Side-chain replacements in a minibinder against an archaeal HEPN domain protein

The binder covered a mostly helical surface of a HEPN domain-containing protein from a Micrarchaeota archaeon. There, a strip of leucines and isoleucine near the end of the target chain lay alongside residues from near its start, bordered by charged side chains. Every structure and outcome here was computed, and none came from a binding experiment.

Target sequence: MLELSKASKLICDAFKERDQRKMRRANDTIMTLSASRFSKEMYELAVYSYVLSKVLSKPRFMSKKYSATHKEIQAILNSMVRDAKKRDKKAFRVAVKGLRTSIQTLESRDSRYIKTMIEKGRLKTAATLYAQGLSLSTASKLTGVESQEIMDYAGKTRMFDRVTGGKSLASRIDYARKMLLGGV

Starting binder: SLEATVKRLENMTIPQLKKYLRSLEREYAKYERDGLSKREKREGMSTFVMIVYVKIAINYKEEQQ

Structure prediction before any mutation:
Amino acid sequence: MLELSKASKLICDAFKERDQRKMRRANDTIMTLSASRFSKEMYELAVYSYVLSKVLSKPRFMSKKYSATHKEIQAILNSMVRDAKKRDKKAFRVAVKGLRTSIQTLESRDSRYIKTMIEKGRLKTAATLYAQGLSLSTASKLTGVESQEIMDYAGKTRMFDRVTGGKSLASRIDYARKMLLGGV
Amino acid sequence: SLEATVKRLENMTIPQLKKYLRSLEREYAKYERDGLSKREKREGMSTFVMIVYVKIAINYKEEQQ
């Protein structure tokens, strides 16, 4: 619950402020936290914080026609933070499912863009798990992303220069320090 | 130092790391309240970061088994 509580707070605060930079930073932190403990809920928060960072960057999603969806997303994020603070696992899982549903509402109105962002979020999450030390096959199994796609993404984005899989404990901890603390 | 932290974690067994993790989680609970001072926010963040390092060390050692 600790990592999920942190992740929920980061997303909630960034969305409340409609701050895309803060949401991008939240997404980076959440993907890094996945290295410490993978869960289905953490994976969904990683994917959907990525999607929300892209939604916040597009003026068309800030228009009046999405006003009800924005209110719904904010309400769900507020409940998710409360549920995590209370350590209410059942209510937290319901809130995460609610977030998925609200993002699917955006998808129904702009399905091509939102579907593409979900796919990219899954791919980025899988590649981040691989770069942080999970085997390629494990990263593929946990995320449902094919191994070749993970490798192609990591190569194209030069994530191989930052891959910590099979690396010393020192390297893995240094990478986490840089991502969590901004690397001084 | 980071080097000292890595050495300490590397020398611990998985049961020792899990025990350490539980103690860190109890310590972090002190920072889960409103009205934290600037110092307390830093200390809470430092504790949180150590929790992440210990979990990484556990994962690493489980891979070596």

The binder had three helices, and the third made most of the contacts. Each round was compared with the baseline, the best design up to that point.

Round 1 made K55S in the third helix, and predicted affinity was higher. The lysine had formed a salt bridge with target E3, but also sat near the positive charge of target R37. Serine kept only the contact with target S36. Relief from repulsion or crowding may have outweighed the lost bridge, and S55 entered the baseline.

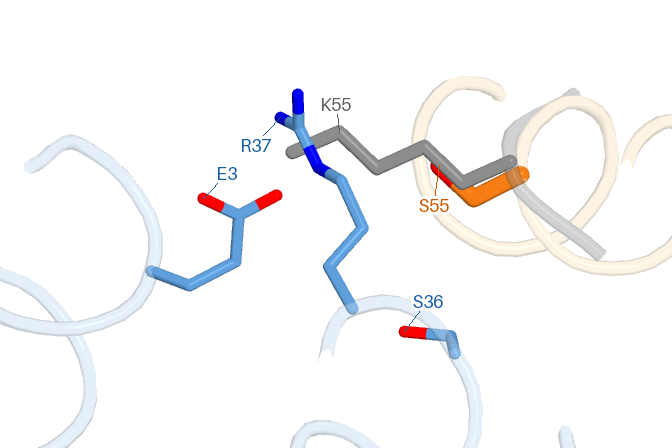
Binder K55S beside target E3, S36 and R37, with the old side chain gray, the new one orange and target residues blue. Here and below, any dashes link polar atoms that lie close in one sampled model; the text counts only contacts that most of the models share.

Round 2 combined E27Q and Y53S, and the modelled interface improved. Position 27, in the second helix, had no consistent target contact either way. In the third helix, Y53 had rested against target I173 and R177, whereas serine reached only I173. Binder F48 and I56 picked up target L180 and I173, respectively, so removing the ring perhaps let the helix settle closer. Neither replacement was tested alone, and both were kept.

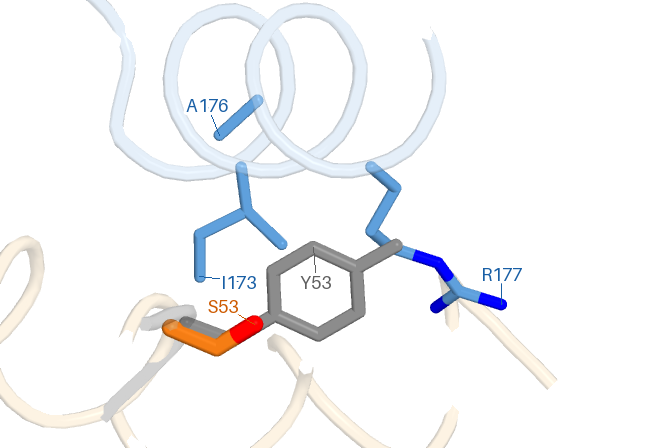
Binder Y53S with target I173, A176 and R177.

With E25M in round 3, computed binding went down sharply. This second-helix glutamate had paired with target R37, despite lying near the similarly charged target E3. The binder shifted, methionine landed on target K141 and L142, and binder E32 lost its salt bridge to target R87. The acid probably helped hold the binder in register, so it stayed.

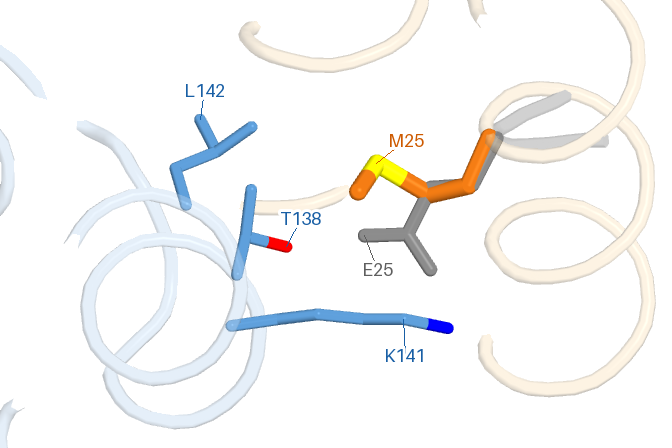
Binder E25M with target T138, K141 and L142, the old binder laid onto the new pose.

The S53L and N59D pair in round 4 was predicted to be deleterious. Leucine reached target R177 as well as I173. Farther along the third helix, N59 had hydrogen-bonded to the backbone of target A35 and S36, but the binder moved and aspartate only grazed target S135 and R162. Aspartate lacks asparagine's hydrogen-bond donor, a possible cause alongside the added bulk at 53. Both were dropped.

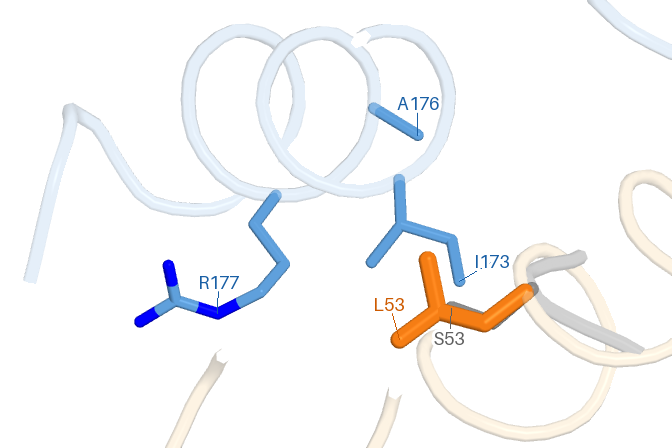
Binder S53L with target I173, A176 and R177, the old binder laid onto the new pose.

Round 5 tried L9F in the first helix, and predicted affinity was lower. The ring pressed against target I173, which leucine had only brushed, but binder E10 lost contact with target L169. The extra bulk may have disturbed neighboring packing, and leucine remained.

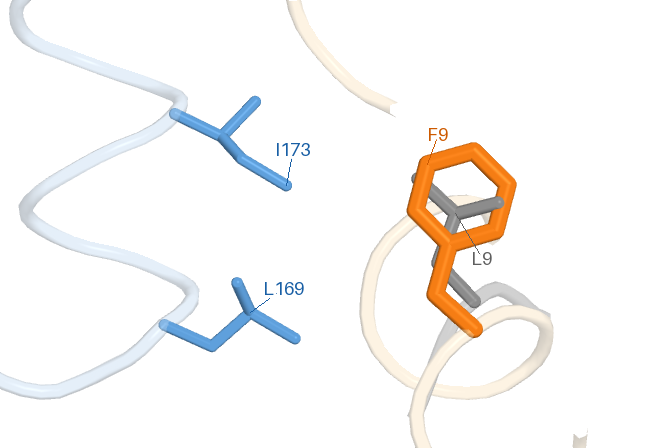
Binder L9F with target L169 and I173.

T5Y and E63L, in round 6, were predicted to be severely damaging. T5 in the first helix had lightly touched target R177, while E63 near the binder's end had formed a salt bridge with target R172. Leucine could not supply that charge, but the variant could not be placed reliably on the target, leaving the cause unresolved. It was discarded.

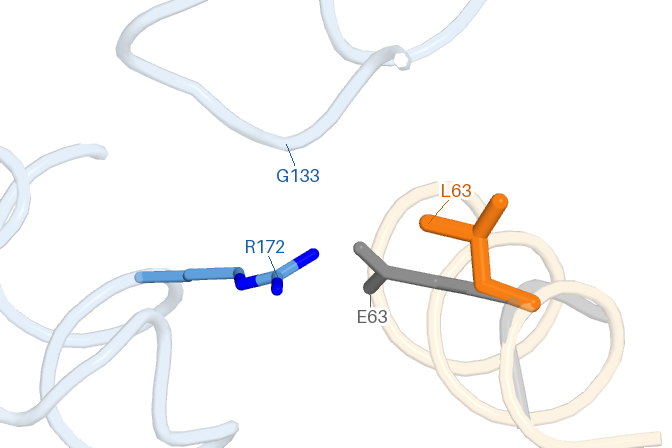
Binder E63L with target G133 and R172, the variant laid onto the earlier pose.

In round 7, L2Q with E25D was predicted to be neutral. Glutamine loosened the first helix's contact with target I173, D174 and R177. The shorter acid at 25 kept the bridge to target R37 and no longer approached target E3, although the bridge from binder E63 disappeared. Gains and losses may have cancelled, and the baseline stood.

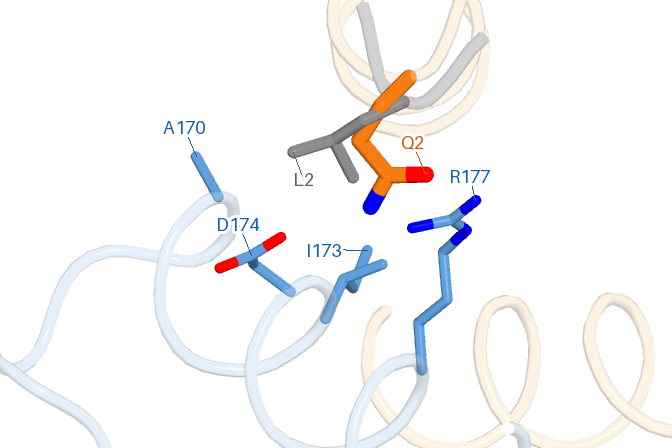
Binder L2Q with target A170, I173, D174 and R177.

Round 8 brought V49F and Y60H, both in the third helix, which were predicted to be tolerated. Phenylalanine covered target L180 and L181, as valine had. Histidine kept tyrosine's contacts with target S168, L169 and R172 and added a hydrogen bond to R172. Binder L2 and F48 lost some packing, however, and with no net gain neither replacement was adopted.

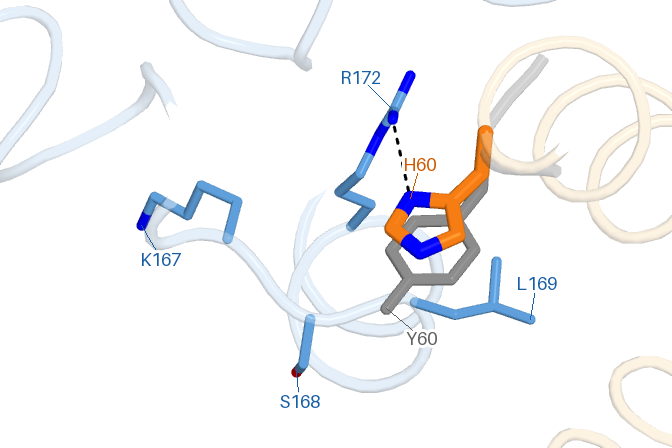
Binder Y60H with target K167, S168, L169 and R172.

The modelled interface deteriorated with L21M and S53V in round 9. Methionine in the second helix lay against target R37, which leucine had scarcely reached. Valine added target R177 to the I173 contact, while binder F48 and I56 lost the contacts gained in round 2. This again suggested that bulk at 53 hindered its neighbors, though methionine could have contributed. Both were set aside.

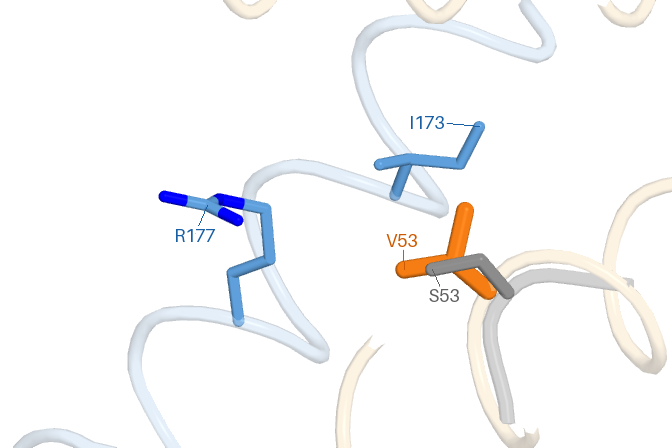
Binder S53V with target I173 and R177.

Round 10 made N59Q, and computed binding went down. Glutamine kept the hydrogen bond to the backbone of target A35 but lost the one to S36. One extra carbon apparently put the amide out of position to serve both, so asparagine stayed.

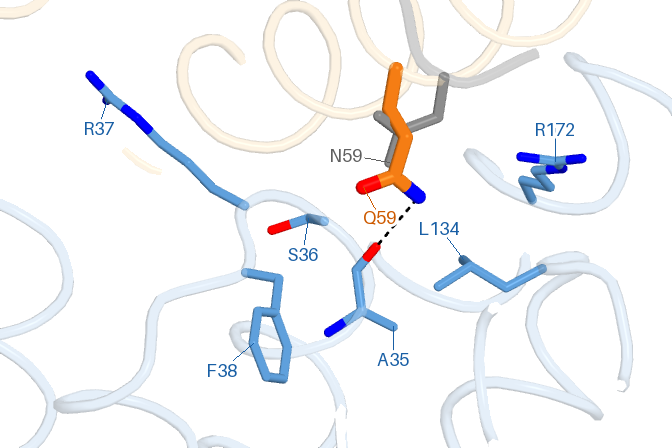
Binder N59Q with target A35, S36, R37 and R172.

For L9I and E32R in round 11, predicted affinity was much lower. L9 had been marginal to target I173, while E32, in the loop after the second helix, had paired with target R87. Arginine would face a like charge there, a plausible cause, but no dependable complex emerged to show it. Neither replacement was kept.

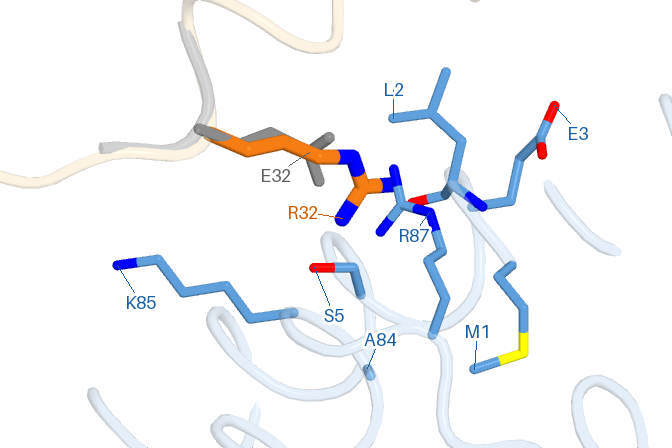
Binder E32R with target K85, R87 and nearby residues, the variant laid onto the earlier pose.

Round 12 paired P15K and L21Q in the second helix, and was predicted to be beneficial. Neither proline nor lysine at 15 held a target contact. Glutamine turned leucine's faint touch on target R37 into a hydrogen bond, which suits an arginine better than hydrocarbon does. An effect of position 15 on the helix itself could not be excluded, and both joined the baseline.

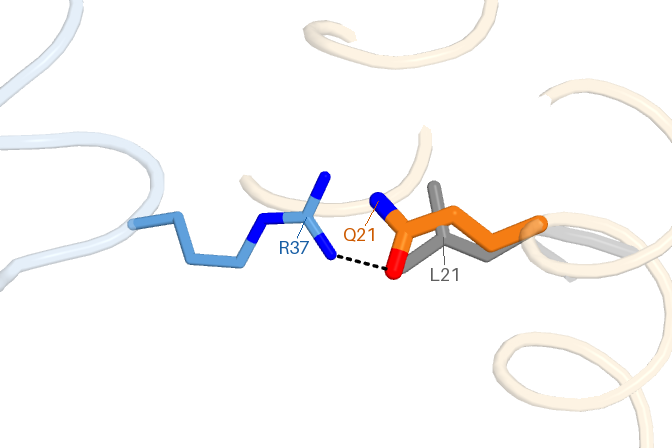
Binder L21Q with target R37.

E10D and I51L lowered predicted affinity in round 13. Aspartate still touched target L169, and position 51 in the third helix remained peripheral, near target L2. Binder N59 lost its bond to target A35, but the local contacts offered no clear explanation. The pair was dropped.

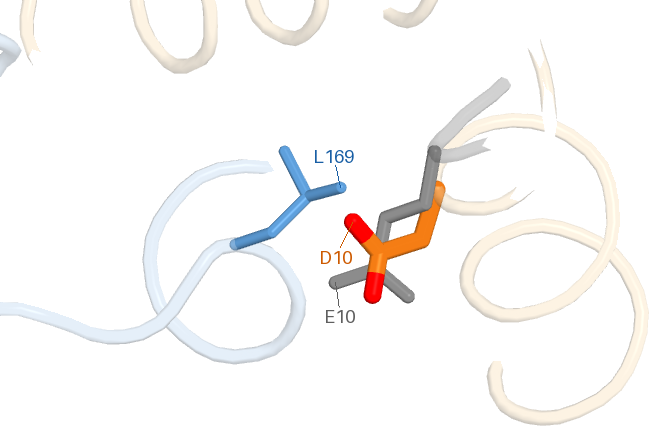
Binder E10D with target L169.

Round 14 made E63R, and the modelled interface deteriorated badly. Arginine touched target F160 and hydrogen-bonded to target T164, but put a positive charge beside target R172, glutamate's former partner. Binder E32 and N59 also lost polar contacts. Turning attraction into repulsion was the likely cause, and glutamate stayed.

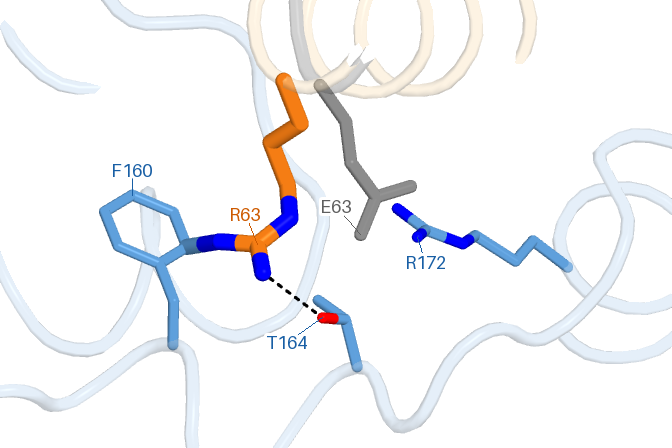
Binder E63R with target F160, T164 and R172, the old binder laid onto the new pose.

In round 15, L9I with F48R was predicted to be damaging. Isoleucine, like leucine, only skimmed target I173. F48 in the third helix had nestled against target K6 and L33, whereas arginine bonded to the backbone of target Y130 and A131 as the binder shifted. A positive charge probably suited the original spot poorly, though its effect was not isolated. Both were rejected.

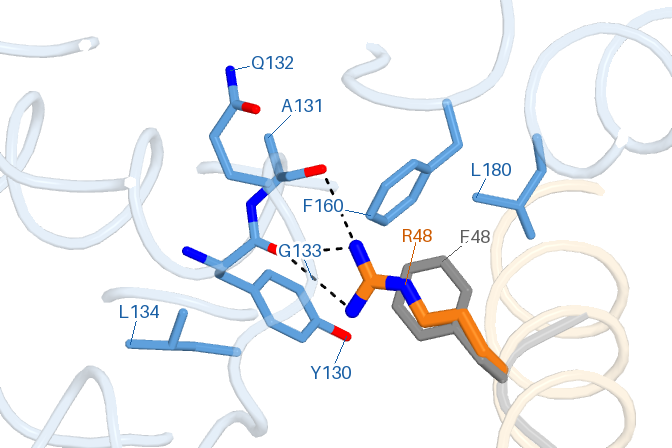
Binder F48R with target Y130, A131, G133, F160 and L180, the old binder laid onto the new pose.

Round 16 tried E10L in the first helix, which was predicted to be neutral. Leucine leaned on target L169 just as glutamate had, suggesting that the charge mattered little there. The baseline was unchanged.

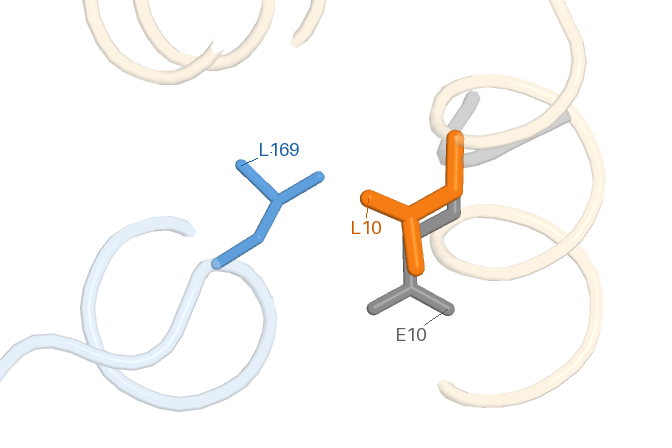
Binder E10L with target L169.

The best design overall came from round 12 and carried P15K, L21Q, E27Q, Y53S and K55S. Its predicted affinity was far higher than the starting binder's, and its interface was modelled with confidence.

Final binder: SLEATVKRLENMTIKQLKKYQRSLERQYAKYERDGLSKREKREGMSTFVMIVSVSIAINYKEEQQ

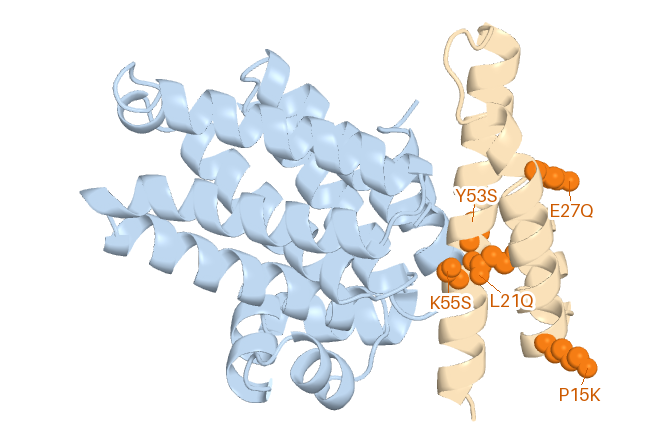
The whole final complex, with the target pale blue, the binder pale orange and side chains that differ from the start as orange spheres.

The predictions favored a hydrophobic center, with binder V6, M45, V49, V52, I56, A57 and Y60 covering the strip formed by target L169, I173, L180 and L181, and binder F48 against target K6 and L33. Around it, they favored acids at binder 25, 32 and 63, facing target R37, R87 and R172, with the clearest evidence at 25 and 63. Asparagine at binder 59 suited the target backbone at A35 and S36, and serine did better than lysine at 55. Serine at 53 and glutamine at 21 were also favored, though only in paired replacements.

Binder positions 2, 10, 49 and 60 allowed some variation. The changes to avoid, on these predictions, were removing or reversing the paired acids, lengthening N59, adding bulk at 9 and probably 53, and probably putting a positive charge at 48. Extra contacts often brought no predicted benefit when existing ones were lost along the way.